User: The target is the head decoration protein from Pseudomonadota.

Target sequence: MKASFSTETHTPDSLIAGNAHLLVARKVTIDAGVLPRGAVLGKITSGGKYILSLQAADDGSQTPDAILAEPVDASGGDVVALAYFRGDFNTNALTIGTGHTAASITEGLRAKGITLITAQAA

Starting minibinder: MKKFSFSDNGNMTAEMVESMVDRFAKKGDTERAKKYLMAIYKDLKEEGSEDAEAALELYEKLVKAS

In silico complex, binder last:
């Protein structure tokens, strides 16, 4: 039997910047939206469901918490989907909600084990 | 429907906004849909984005539908 250590081989993946074997993913409930892989999610404190993190939100989801691992269509109802809680991700592949920038969310995500890699030399 | 284009790494689309509004309307949570549309509008307006008008149109559509 193959060991579960083996990660699936992605087709070329612009989201994951490296160290794919260190990704930590969990299923979360997506409360609303049609969201792509790479959407930056926040948790609604009441009930613990996830949505795209918007800076102006006031329900807890304004704090980026996870990166959506697969496309989701929650327009017709809540959807359980995989989200990354640790890993190294290409900043340019993220979908960042209004009011946030890559710069503004970098340190908060890094404190959670989510590292944003910006793909250029200084 | 128009696409929204945010000035930073935000690449939200009109579809993402519309689906969120539609979902909250189906749940009967029109107030949350309005709140999120207003947050989007305010951000676009403060950035000087011409897309602020499209967000307002969606807001008005939601108000008429409620």
């Amino acid at each position: 039997m193959k060991a579960s250590f083996s990660t699936e081989t992605h087709t070329p993946d612009s989201l994951i910047a490296g160290n794919a074997h260190l990704l930590v993913a969990r299923k979360v409930t997506i409360d609303a939206g049609v969201l792509p892989r790479g959407a930056v999610l926040g948790k609604i404190t009441s009930g613990g469901k996830y949505i795209l993190s918007l800076q102006a939100a006031d329900d807890g989801s304004q704090t980026p918490d996870a990166i959506l691992a697969e496309p989701v269509d929650a327009s017709g109802g809540d959807v359980v989907a995989l989200a990354y809680f640790r890993g190294d991700f290409n900043t340019n592949a993220l979908t960042i909600g209004t009011g946030h920038t890559a710069a503004s969310i970098t340190e908060g995500l890094r404190a959670k084990g989510i590292t944003l890699i910006t793909a250029q030399a200084a | 429907m128009k696409k929204f284009s945010f000035s930073d790494n935000g690449n939200m689309t009109a579809e993402m906004v519309e689906s969120m509004v539609d979902r909250f309307a189906k749940k009967g949570d029109t107030e949350r849909a309005k709140k999120y549309l207003m947050a989007i509008y305010k951000d676009l307006k403060e950035e000087g984005s011409e897309d602020a008008e499209a967000a307002l149109e969606l807001y008005e559509k939601l108000v008429k539908a409620s």

Expert: Every structure and every effect on binding here is a computed prediction, not a measurement.

User: In the first trial, is predicted binding diminished by the binder substitution p.Lys27Trp?

Expert: Yes, so the starting design remains the baseline. Lys27, on the binder's first helix, forms salt bridges with target Asp31 and Asp78. Tryptophan cannot pair with these acids, and the variant has no reliable placement on the target.

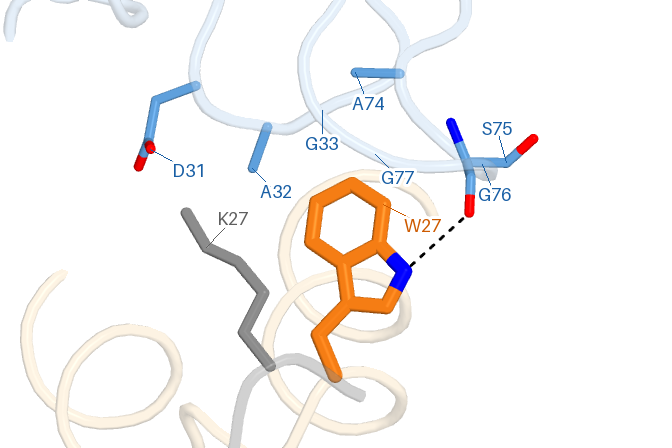
p.Lys27Trp near target Asp31 and Ala32, with the old side chain gray, the new one orange and target residues blue. Throughout, dashed lines are the polar contacts of just the one model drawn; the description keeps to bonds found in a majority of the models.

User: What consequence does p.Asn11Thr have?

Expert: Essentially none for predicted binding, and it is not kept. Asparagine in this binder loop only grazes target Thr95 and Ile96, and threonine only grazes Thr95.

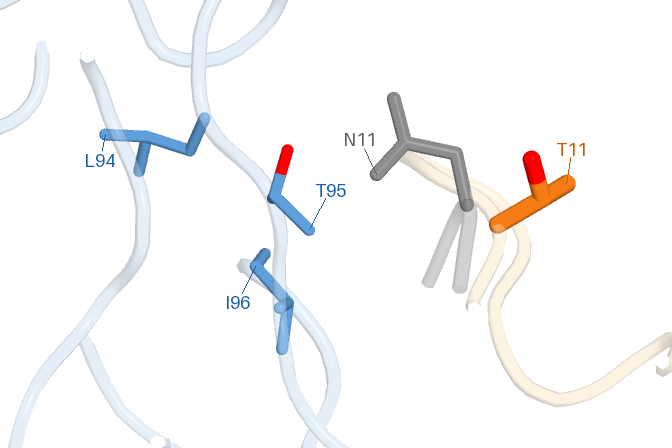
p.Asn11Thr beside target Leu94, Thr95 and Ile96.

User: Any binding penalty from p.Arg23Ser?

Expert: None; the prediction is a bonus, giving a new baseline. Serine gives up arginine's salt bridge with target Asp78, but still rests against Ala32 and hydrogen-bonds to the Ala74 backbone, adding a bond to the Gly33 backbone. A small polar group probably lets the first helix sit closer to these loops.

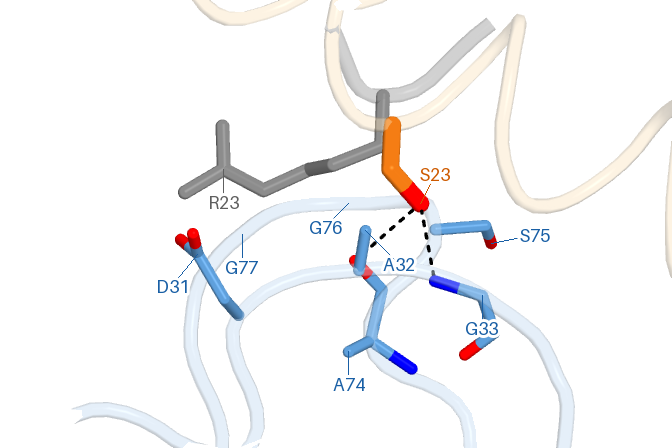
p.Arg23Ser among target Ala32, Gly33 and Ala74.

User: Does p.Asn9Ser disrupt association?

Expert: No, predicted association is about the same, and the baseline stands. This loop position trades glancing contacts with target Ile96 and His100 for a hydrogen bond to the Gly99 backbone, without evident benefit.

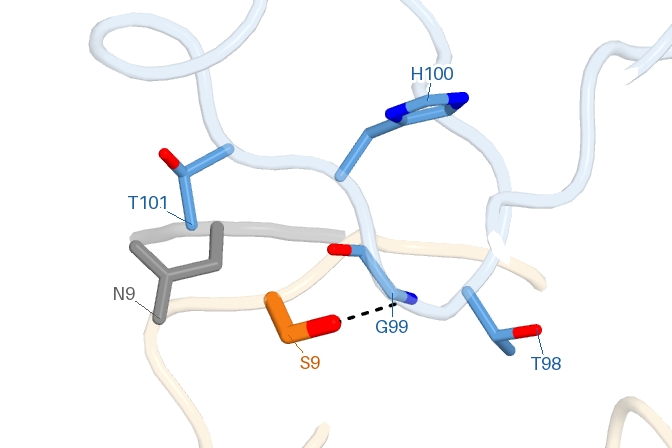
p.Asn9Ser near target Gly99 and His100.

User: Does p.Met20Trp tighten or loosen the modelled complex?

Expert: It loosens it and is dropped. Methionine on the first helix lies against target Ile51, while tryptophan also reaches Ala32, Gly33 and Leu54. Despite the wider contact, the rigid ring may crowd a space that suits a flexible chain.

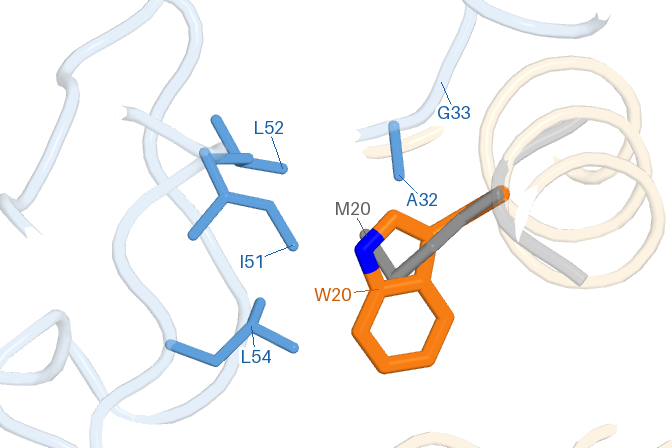
p.Met20Trp among target Ala32, Gly33, Ile51 and Leu54.

User: Would p.Lys35Ser with p.Tyr41His be considered affinity-maturing?

Expert: Yes, predicted affinity improves, and both enter the baseline. On the second helix, Ser35 loses lysine's salt bridge with target Asp58, while position 41 makes no lasting contact either way. Binder Gly10 and Asp43 gain backbone partners in target Ile96 and Gln55, respectively. The fit may shift subtly, but neither substitution can be credited alone.

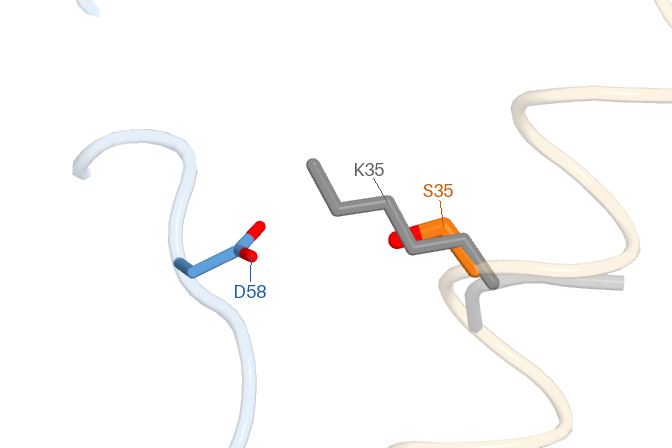
p.Lys35Ser beside target Asp58.

User: Is predicted binding diminished with p.Ala39Leu and p.Asp43Lys?

Expert: Yes, greatly, and neither is kept. On the second helix, Asp43 hydrogen-bonds to target Thr98 and the backbone of Gln55 and Ala56; lysine holds no stable contact. Position 39 moves from target Ala56 to Thr98. Lost hydrogen bonds, added bulk or both could be responsible.

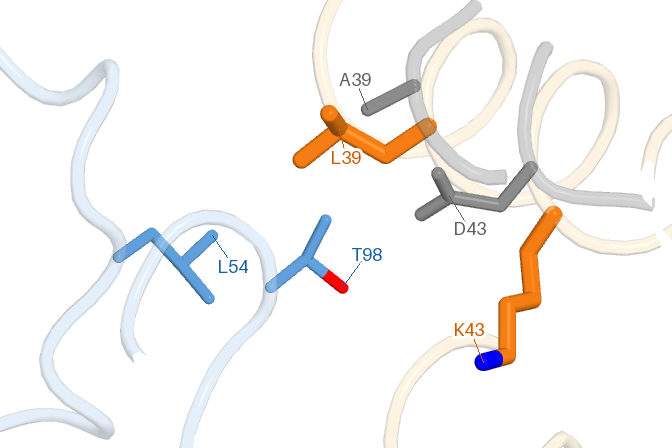
p.Ala39Leu and p.Asp43Lys near target Leu54 and Thr98, with the old binder laid onto the new pose.

User: What does p.Lys27Glu do to binding?

Expert: Predicted binding becomes much weaker, so lysine stays. Its salt bridges with target Asp31 and Asp78 give way to acid facing acid. Together with the tryptophan trial, this suggests the site needs positive charge.

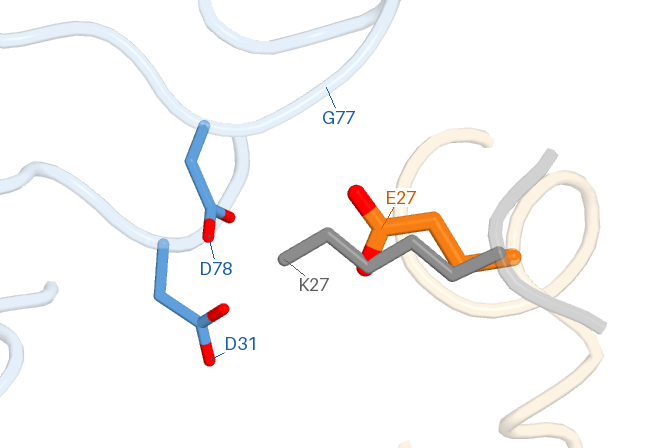
p.Lys27Glu facing target Asp31 and Asp78.

User: Any penalty from p.Arg32Val?

Expert: Yes, a large predicted one, and the baseline holds. Arginine on the second helix forms a salt bridge with target Asp31. Short, uncharged valine cannot replace it, and binder Asp43 also loses its hydrogen bonds to the target backbone.

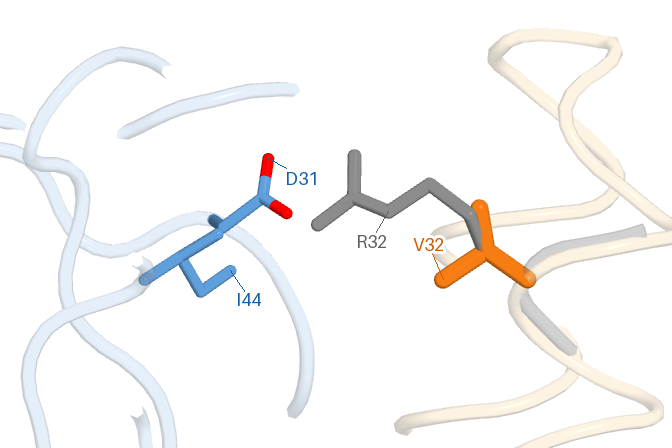
p.Arg32Val near target Asp31 and Ile44.

User: Does p.Ile40Phe disrupt association?

Expert: Yes, in the prediction, so it is set aside. Isoleucine on the second helix sits against target Leu54, whereas phenylalanine meets Thr98. Trading a hydrophobic partner for a more polar one probably suits the ring poorly.

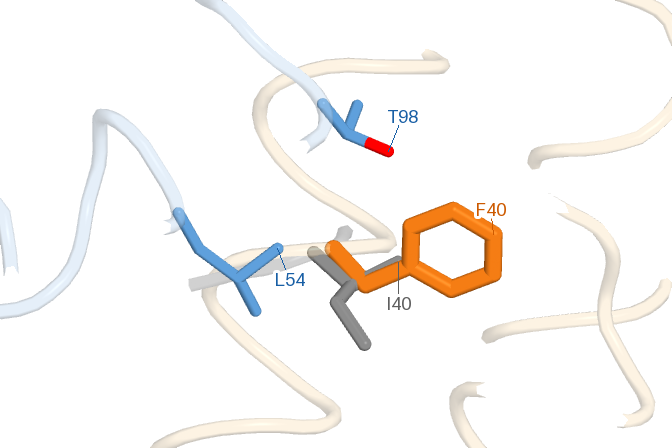
p.Ile40Phe with target Leu54 and Thr98.

User: Do p.Lys26Tyr and p.Arg32Trp together tighten or loosen the modelled complex?

Expert: They loosen it greatly and are discarded. The variant has no dependable pose. Lys26 only brushes target Ser75 and Gly76, while Arg32 pairs with Asp31. Losing that salt bridge fits the valine result, though tyrosine may contribute.

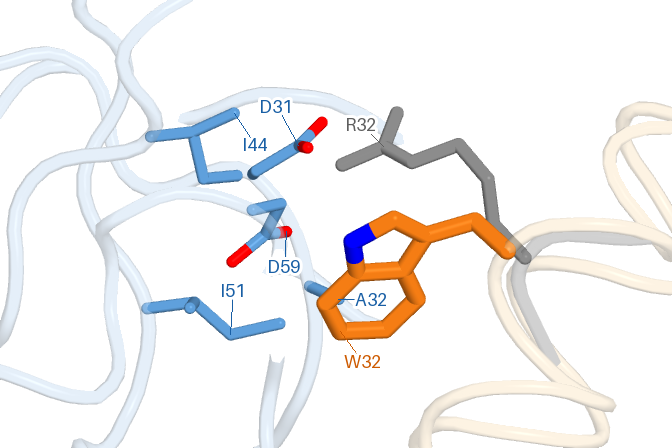
p.Arg32Trp near target Asp31 and Asp59, with the variant laid onto the earlier design's pose.

User: Would p.Ser23Phe mature affinity?

Expert: No, predicted affinity erodes sharply, and serine stays. No trustworthy pose emerges. Phenylalanine cannot make serine's hydrogen bonds to the backbone of target Gly33 and Ala74, and its ring probably cannot bend aside as arginine could.

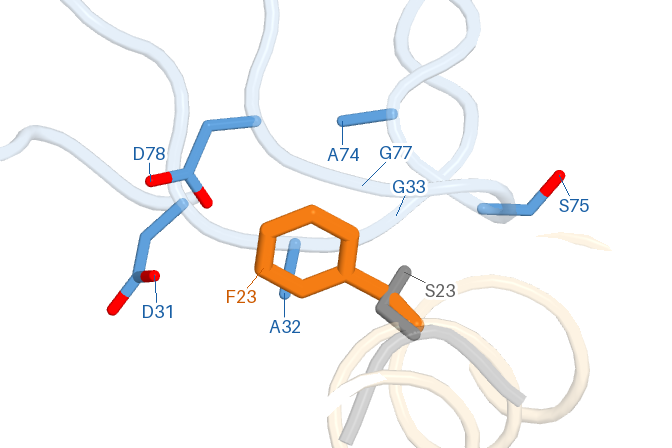
p.Ser23Phe near target Gly33 and Ala74, with the variant laid onto the earlier design's pose.

User: Is binding diminished in the p.Leu44Tyr variant?

Expert: Yes, the predicted loss is large, and leucine stays. Both side chains contact target Thr98 from the second helix, but binder Gly10 loses its backbone hydrogen bond with target Ile96. The larger ring may disturb the fit along this target loop.

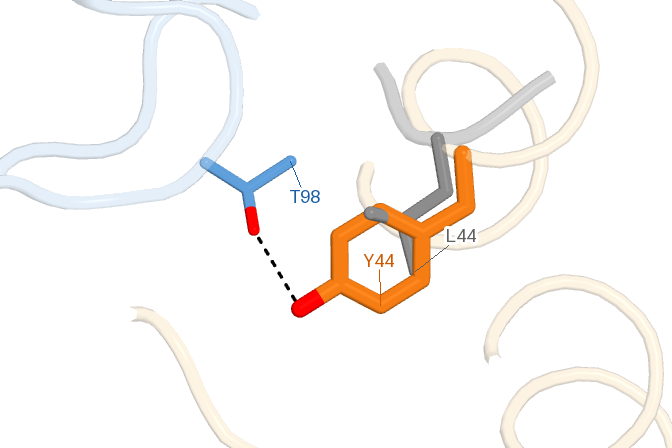
p.Leu44Tyr against target Thr98.

User: What consequence does p.Ala54Val have?

Expert: Predicted binding becomes stronger, and valine joins the baseline. Neither side chain on this third helix keeps contact with the target. Binder Lys26 gains a hydrogen bond to the target's Ser75 backbone, but the contacts do not really explain the improvement.

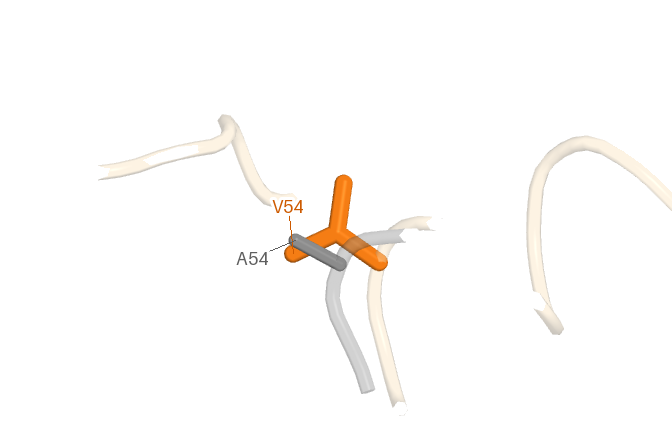
p.Ala54Val, with no target residue close enough to draw.

User: Any penalty from p.Asn11Gly?

Expert: None; it brings a predicted bonus and is carried forward. Asparagine now lies against target Ile96, whereas glycine only skims Thr95. Since threonine changed little, glycine's backbone freedom may help the binder loop settle.

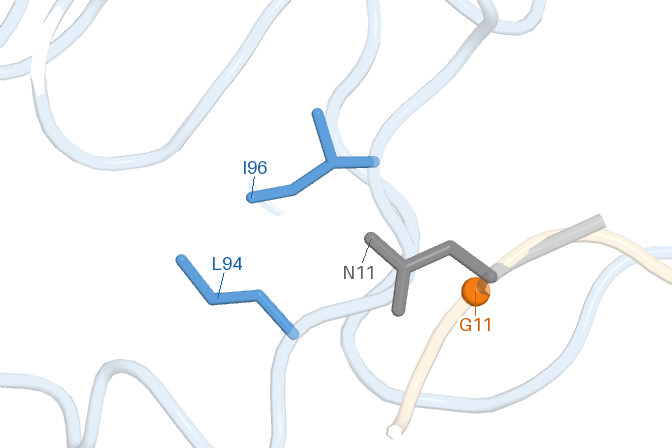
p.Asn11Gly near target Leu94 and Ile96.

User: Does p.Glu47Met disrupt association?

Expert: Yes, predicted association suffers, so glutamate stays. From the second helix it hydrogen-bonds to the backbone of target Gly99. Nonpolar methionine makes no lasting contact, and binder Asp43 also loses its bond to target Thr98.

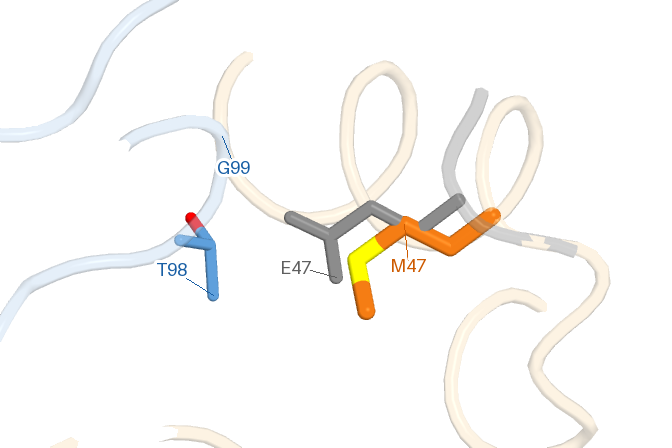
p.Glu47Met near target Thr98 and Gly99.

User: Does p.Leu56Lys tighten or loosen the modelled complex?

Expert: It loosens it greatly and is dropped. Neither residue holds a target contact, yet binder Met16 loses touch with target Pro36 and Leu52. A charge on the third helix may upset the binder's own packing, though the contacts cannot establish that.

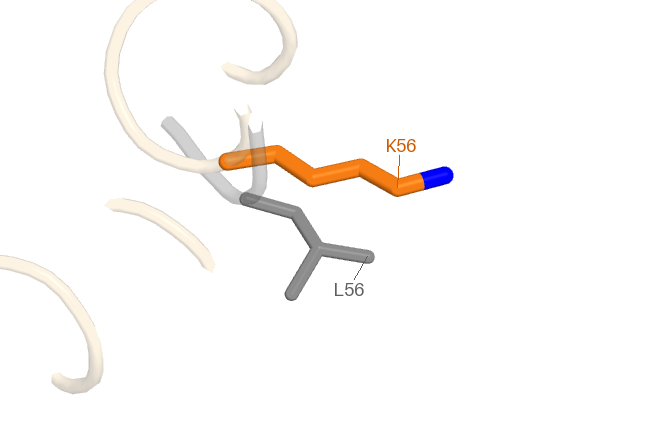
p.Leu56Lys, with no target residue close enough to draw.

User: Would p.Ser7Gly with p.Lys26Arg mature affinity?

Expert: No, predicted affinity falls steeply, and the baseline stands. Loop position 7 makes no stable contact either way. Arg26 improves on lysine's light touch, hydrogen-bonding to the backbone of target Ser75 and resting on Gly76, but binder Met16 loses target Leu52. These changes do not clearly explain the drop or assign it to either substitution.

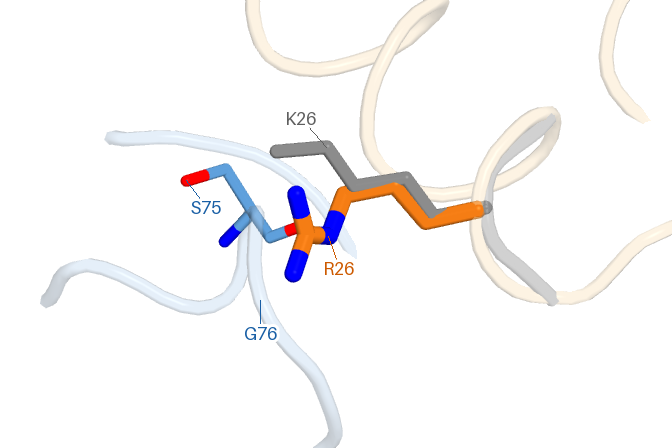
p.Lys26Arg beside target Ser75 and Gly76.

User: Which design is best overall?

Expert: The one carrying p.Asn11Gly, p.Arg23Ser, p.Lys35Ser, p.Tyr41His and p.Ala54Val. It is predicted to bind far better than the start, with a confidently modelled interface.

Final sequence: MKKFSFSDNGGMTAEMVESMVDSFAKKGDTERAKSYLMAIHKDLKEEGSEDAEVALELYEKLVKAS

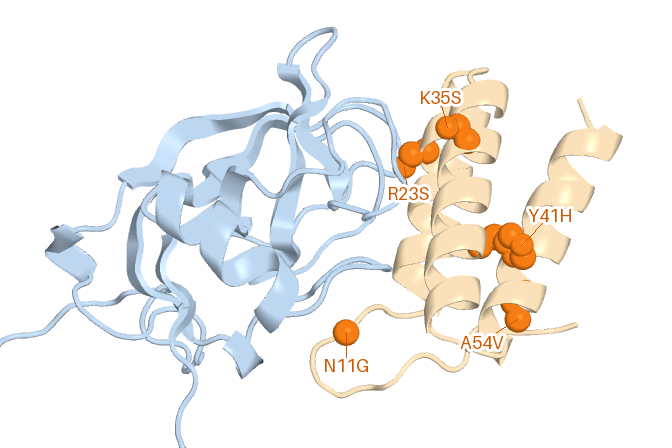
The whole final complex, with the target pale blue, the binder pale orange and side chains that differ from the start as orange spheres.

User: What does this target want from a binder?

Expert: The predictions favor positive charge at binder positions 27 and 32, facing target Asp31 and, for Lys27, Asp78. They favor small, polar serine at 23 against the backbone of target Gly33 and Ala74, and acids at 43 and 47 to accept hydrogen bonds from the target loops around Gln55 and Gly99.

Between these polar anchors, they favor aliphatic side chains: binder Met20 on target Ile51, Ile40 on Leu54 and Leu44 on Thr98. Binder Met12, Met16, Ser19, Phe24 and Tyr36 also line the interface, though no trial varies them. Glycine at 11, valine at 54 and leucine at 56 are preferred despite little or no target contact.

The predictions argue against aromatic rings at 20, 23, 27, 40 and 44, an acid at 27, removing the charge at 32 or 47, and lysine at 56.